Fitting a helical minibinder to a DUF5678 protein

A surface that mixes exposed hydrophobic side chains with charged ones poses a double problem: a binder must cover the first kind without leaving the second stripped of water and unpaired. The site considered here, on a bacterial DUF5678 domain-containing protein, was such a surface. All structures and changes in binding came from computer prediction, with nothing measured at the bench.

Target sequence: MRDSRWDPADTVKCEQIWKEYQQQHDLSARYGQTAGIDPKTGRIWFGESIRDVVNQREAEGLKSPLFFERVGHETYYLKGGRR

Starting binder, 94 residues: GILKELLEELREVIARFRAIENGEISYSAEELEELLDEAEERLEELVDKLEGAIEAEDEAGEVEGFEQAEVYYTIQNGHRIIKRFRERLAAAAQ

In silico complex, binder last:
Amino acid sequence: MRDSRWDPADTVKCEQIWKEYQQQHDLSARYGQTAGIDPKTGRIWFGESIRDVVNQREAEGLKSPLFFERVGHETYYLKGGRR
Amino acid sequence: GILKELLEELREVIARFRAIENGEISYSAEELEELLDEAEERLEELVDKLEGAIEAEDEAGEVEGFEQAEVYYTIQNGHRIIKRFRERLAAAAQ
């Protein structure tokens, strides 16, 4: 939807940003953490949960939507219900 | 609330494809293609309604940042599972 704040192209862009970030950084110390990615800036926040990432963003005065990914689990965000 | 109801509808769309992915439900490639077309249309509709509901409740001061993030997280999961199935269908057609 062109009038939507979030469309499939934003998701694809963040997937690419995340893929490139993982190629350039060793994330083993962050396994199990949550990454939040802003498709407009490419900035990434890391936290223990989505709530933690949101709290960090709010502390900076930022509220725009993010893409979320779990470090080390490319497809497992869909498993909801854990913690 | 309307936001929870819409979010549940979106999660049900995703859960059906998770069941197919886990082998709990089987479909022909043609049936799966039709289902994916319908799901993409339904996702677009639900995204519009969810964002509208967030905006309305945010103006009333009733939406927390975490609730908004959960909506967008679920939307992106819908996009990702649809894309994954379409990639599988394209690979199987070769």

Each design added one or two swaps to the running best, initially the starting binder. Residues belong to the binder unless assigned to the target.

Design 1 made H79→Y/R80→Q in helix 3. H79 had lain against target W6, D7, P8 and T11, hydrogen-bonding to the threonine, while R80 had touched target F67 and formed salt bridges with target E15 and E69. The pair was predicted to bind far worse. No reliable pose emerged; lost charge pairing and an oversized ring were both plausible causes.

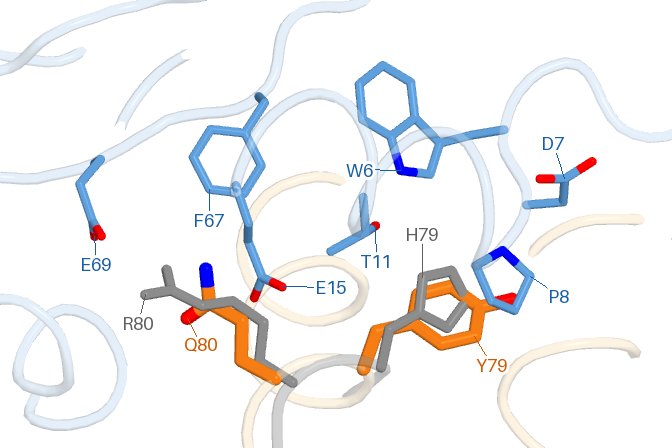
H79→Y/R80→Q overlaid on the earlier pose near target T11, E15 and E69, with old side chains gray, new ones orange and target residues blue. These views use one predicted model apiece and draw its polar contacts as dashes; the text follows the consensus of the predictions, so the two can differ.

Design 2 combined R18→W/Q76→I. R18, in helix 1, had no regular target partner, whereas Q76, in helix 3, rested on target F67 and hydrogen-bonded to the backbone of target F68. The calculation strongly disfavored the design and could not place it reliably. Isoleucine's inability to form that hydrogen bond may have contributed.

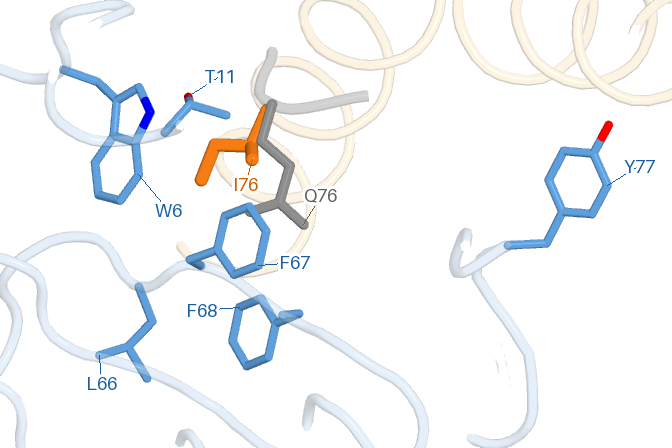
Q76→I beside target F67 and F68.

Design 3 carried G61→V/F66→L. G61 sat in a loop without steady target contact, and F66, in helix 3, covered target I50 and R51. This variant was predicted to bind far worse, and its position was uncertain. Valine might have strained the loop, or leucine might have fitted the patch poorly.

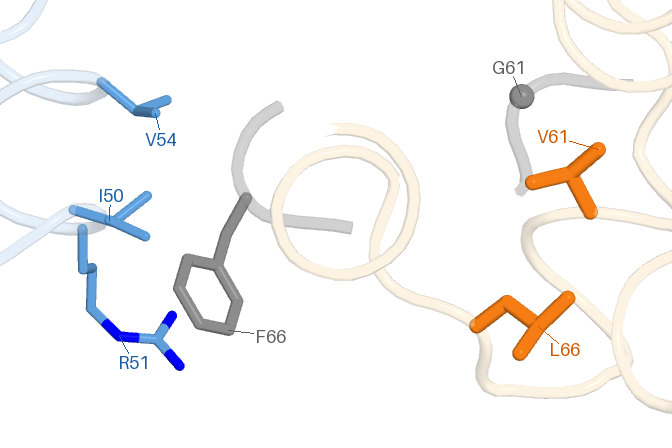
G61→V/F66→L overlaid on the earlier pose near target I50, R51 and V54.

In design 4, E44→K/Y72→N replaced an unengaged helix 2 glutamate and a helix 3 tyrosine that lay against target W6 and P65. The calculation disfavored it. No dependable complex formed, perhaps because the small, polar asparagine could not cover those two rings, although the charge reversal could also have mattered.

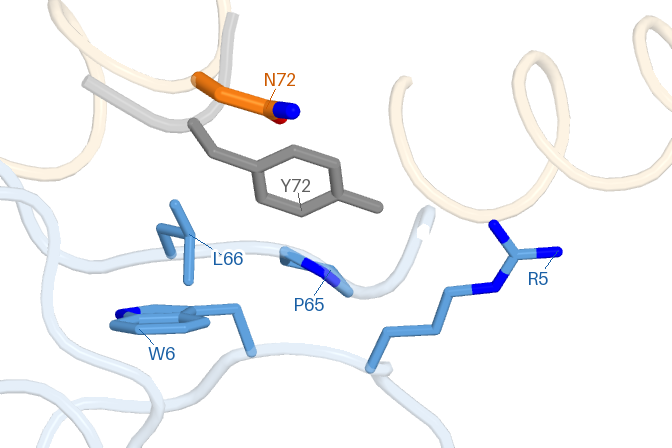
Y72→N overlaid on the earlier pose near target W6 and P65.

Design 5 made only E55→I, at a helix 2 position without lasting target contact. It was predicted to bind worse and had no settled pose. The contacts did not explain this result.

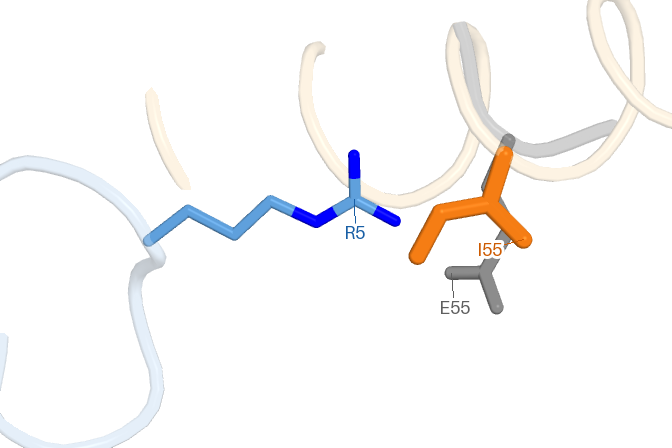
E55→I overlaid on the earlier pose near target R5.

Design 6, F66→L/R84→K, changed the ring covering target I50 and R51 and an unengaged helix 3 arginine. It was disfavored by the calculation, with its placement unresolved. Leucine had now appeared in two disfavored designs, suggesting a poor fit for its branched shape, though neither isolated it.

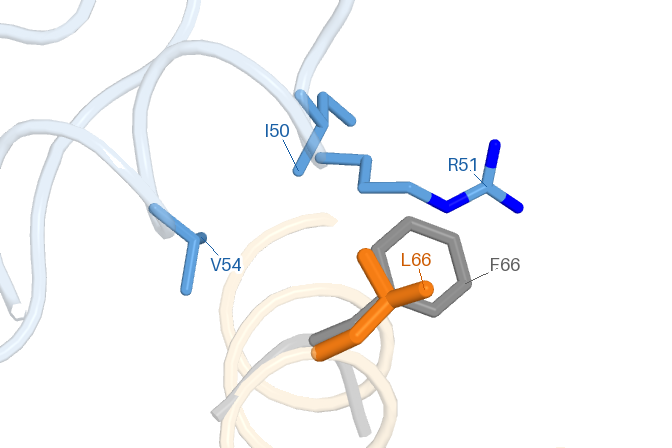
F66→L beside target I50, R51 and V54.

Design 7 introduced R18→E/Y73→E. Of the old residues, only Y73, in helix 3, had a steady partner, target F68. Predicted binding was far worse, and no clear pose remained. Putting a carboxylate against a hydrophobic ring was a likely cost, though R18→E may have added to it.

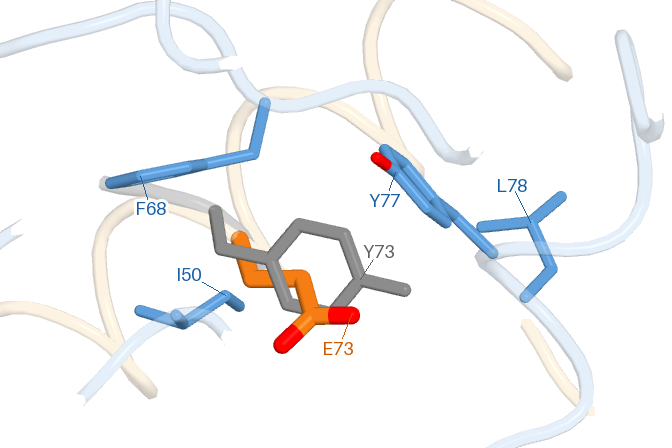
Y73→E overlaid on the earlier pose near target I50 and F68.

Design 8 used V47→S/F66→S. V47, in helix 2, had only grazed target W6, while F66 covered target I50 and R51. The calculation disfavored the pair and left the arrangement uncertain. Serine probably offered too little nonpolar surface at one or both positions.

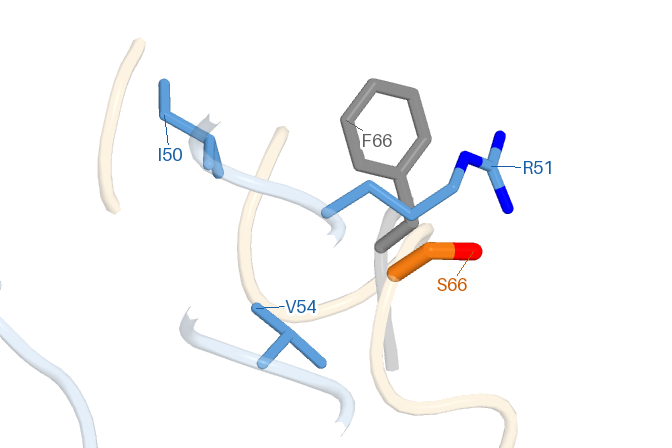
F66→S beside target I50, R51 and V54.

Design 9, G52→E/F66→M, replaced a helix 2 glycine lacking steady contact and the same ring over target I50 and R51. It was predicted to bind better and became the running best. M66 kept both contacts and added target V54, while E52 found no partner. Flexible, unbranched methionine may have followed the patch more closely, but glutamate could also have helped by stabilizing the helix.

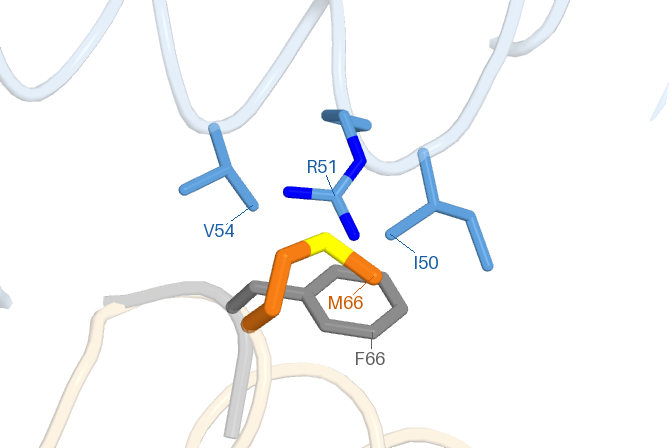
F66→M beside target I50, R51 and V54.

Design 10 applied V47→R to the valine that had brushed target W6. The calculation strongly disfavored it, yielding no trustworthy pose. So light a contact hardly explained the loss; there may have been no room for a long, charged side chain.

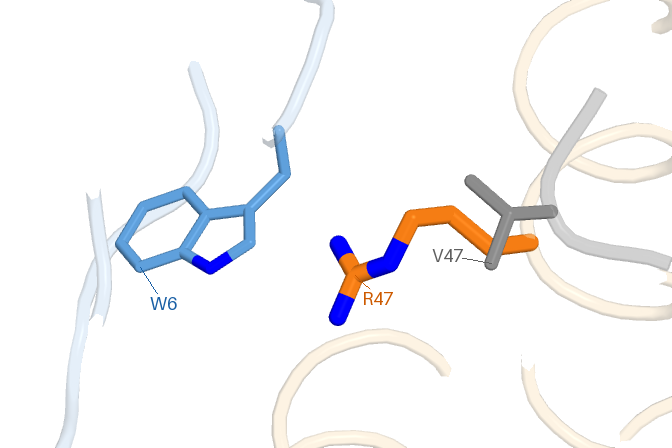
V47→R beside target W6.

Design 11 made R80→E. In the running best, R80 touched target T11 and F67 and paired with target E15 and E69. This single swap was predicted to bind far worse. Although the geometry was unresolved, repulsion between the new carboxylate and the two target glutamates was the likely reason.

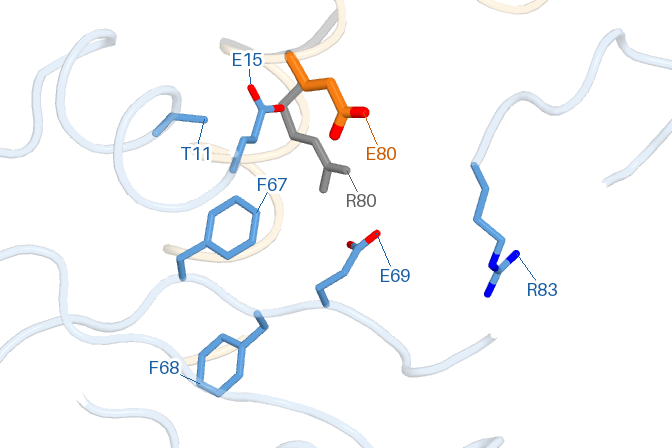
R80→E overlaid on the earlier pose near target E15, F67 and E69.

Design 12, Y72→E/R80→N, changed the ring on target W6 and P65 and the arginine paired with target E15 and E69. It was heavily disfavored and could not be positioned with confidence. The loss of aromatic packing, of positive charge, or of both could have been responsible.

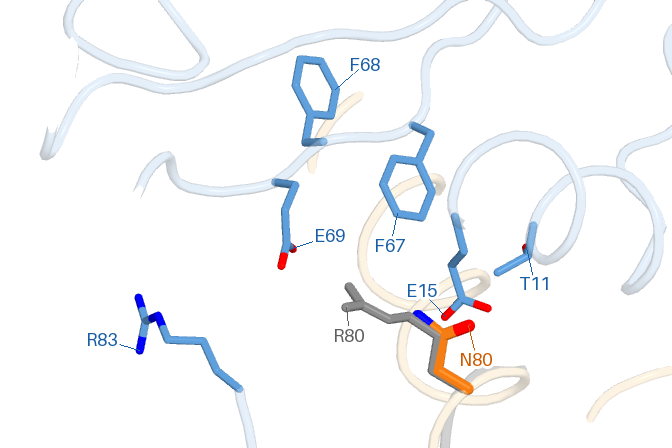
R80→N overlaid on the earlier pose near target E15, F67 and E69.

Design 13 carried M66→Y/Q76→M. M66 had spanned target I50, R51 and V54, and Q76 had met target F67 and the backbone of target F68. Binding was predicted to be far worse, with no reliable structure for the complex. Tyrosine may have been too bulky, and methionine, like isoleucine earlier, lacked glutamine's hydrogen-bonding amide.

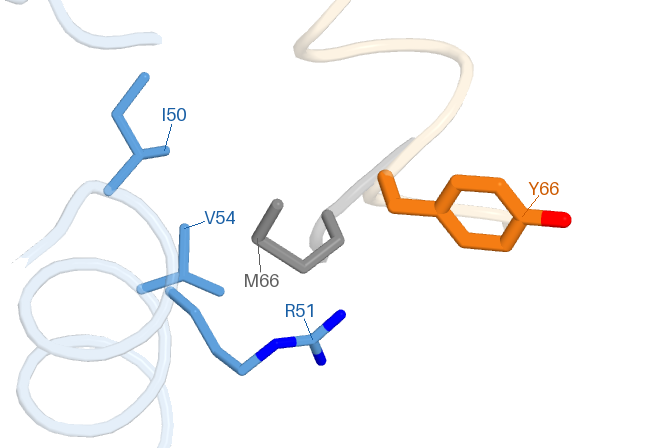
M66→Y overlaid on the earlier pose near target I50, R51 and V54.

Design 14 made Y73→R, where tyrosine now rested on target I50 and F68. The calculation disfavored it. Arginine still touched both residues, but D58 lost its salt bridge to target K63, and M66 lost contact with target V54. The ring therefore seemed to help seat the binder so that distant contacts could form.

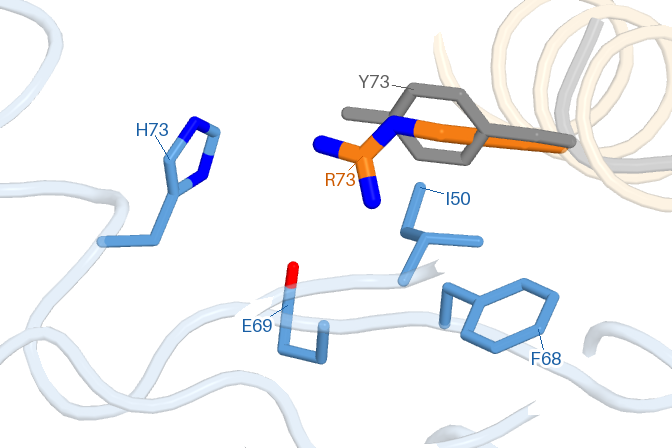
Y73→R beside target I50 and F68.

Design 15 combined V63→N/K83→R. Loop residue V63 had skimmed target K63, and K83, in helix 3, had leaned on target V12. The calculation favored the pair, and both swaps joined the running best. N63 remained a marginal contact, while R83 traded the valine contact for a salt bridge with target E15. Arginine's longer reach offered a plausible explanation, though the swaps were not tested separately.

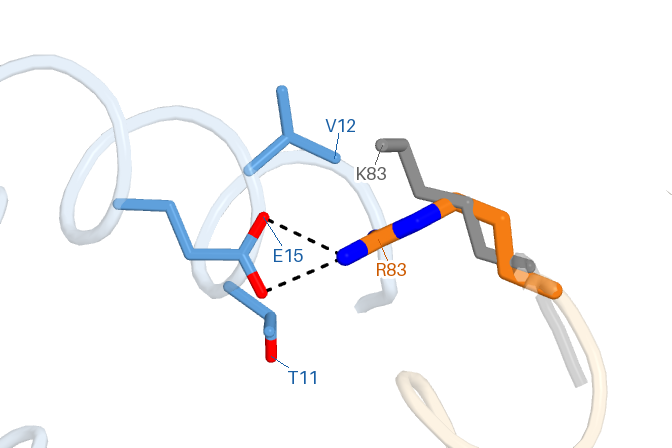
K83→R beside target T11, V12 and E15.

In design 16, H79→N replaced the histidine that lay against target D7, P8 and T11 and hydrogen-bonded to the threonine. It was predicted to bind far worse, without a definite pose. Asparagine can also form hydrogen bonds, so the ring's reach and packing probably mattered as well as its polarity.

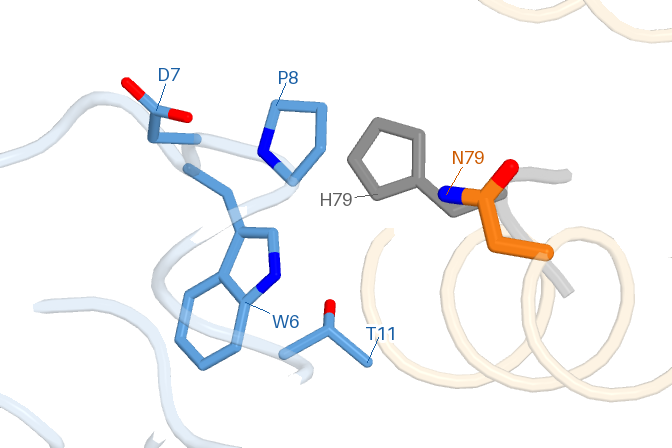
H79→N beside target D7, P8 and T11.

Design 17 made E44→D/G65→R. E44 had lightly touched target R5, and G65, in helix 3, had just reached target V54 and E58. The calculation strongly disfavored the design and left its placement in doubt. Arginine may have crowded a close approach that glycine allowed, although the shorter acid could not be excluded as a cause.

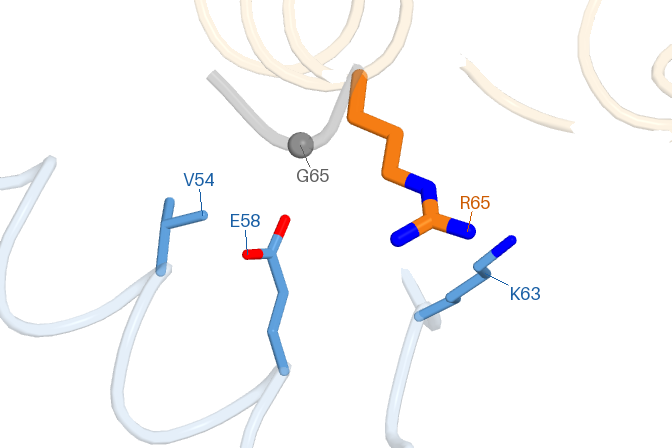
G65→R overlaid on the earlier pose near target V54, E58 and K63.

Design 18 applied R80→K to the arginine that bridged target E15 and E69 and touched target F67. It was predicted to bind better and was carried forward. K80 kept the salt bridge to target E69 and lay against target E15 and F67. With R83 already pairing with target E15, a slimmer cation may have suited the space better.

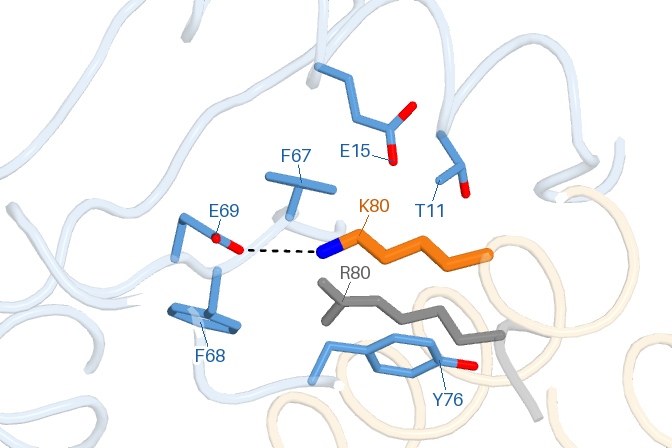
R80→K beside target E15, F67 and E69.

Design 18 was the best overall. It carried G52→E/V63→N/F66→M/R80→K/K83→R, had a confidently modelled interface, and was predicted to bind far better than the starting binder.

Final sequence: GILKELLEELREVIARFRAIENGEISYSAEELEELLDEAEERLEELVDKLEEAIEAEDEAGENEGMEQAEVYYTIQNGHKIIRRFRERLAAAAQ

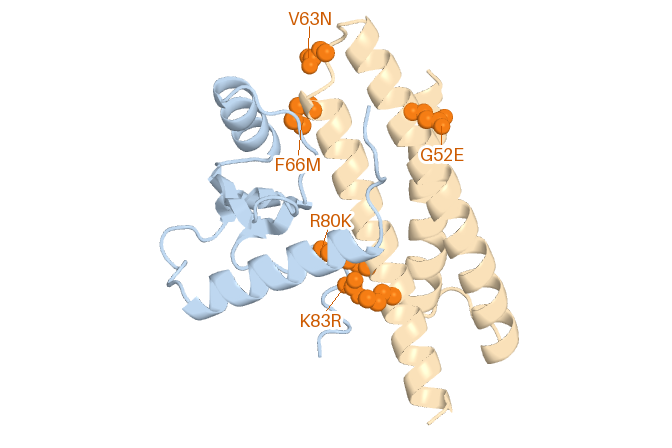
The final complex, with the target pale blue, the binder pale orange and side chains that differ from the start as orange spheres.

The predictions favored a binder whose third helix carried most of the interface. Its nonpolar contacts came from flexible M66 on target I50, R51 and V54, aromatic Y72 on target W6 and P65, and small A69 with aromatic Y73 on target F68. The amide of Q76 hydrogen-bonded to the backbone of target F68, and the ring of H79 to target T11. Positive K80 and R83 paired with target E69 and E15, respectively. Further modelled contacts, never tested by swaps, joined D48 and E51 to target R5, and D58 and Q68 to target K63.

Single swaps in the calculations argued against an acid at binder position 80, asparagine at 79, arginine at 47 or 73, and isoleucine at 55. Paired swaps argued, less decisively, against removing the ring at 72, the amide at 76 or the charge at 80, against enlarging the glycines at 61 and 65, and against leucine, serine or tyrosine at 66. Overall, the predictions favored closely fitted nonpolar side chains, intact hydrogen bonds, and a positive partner for each of the two target glutamates.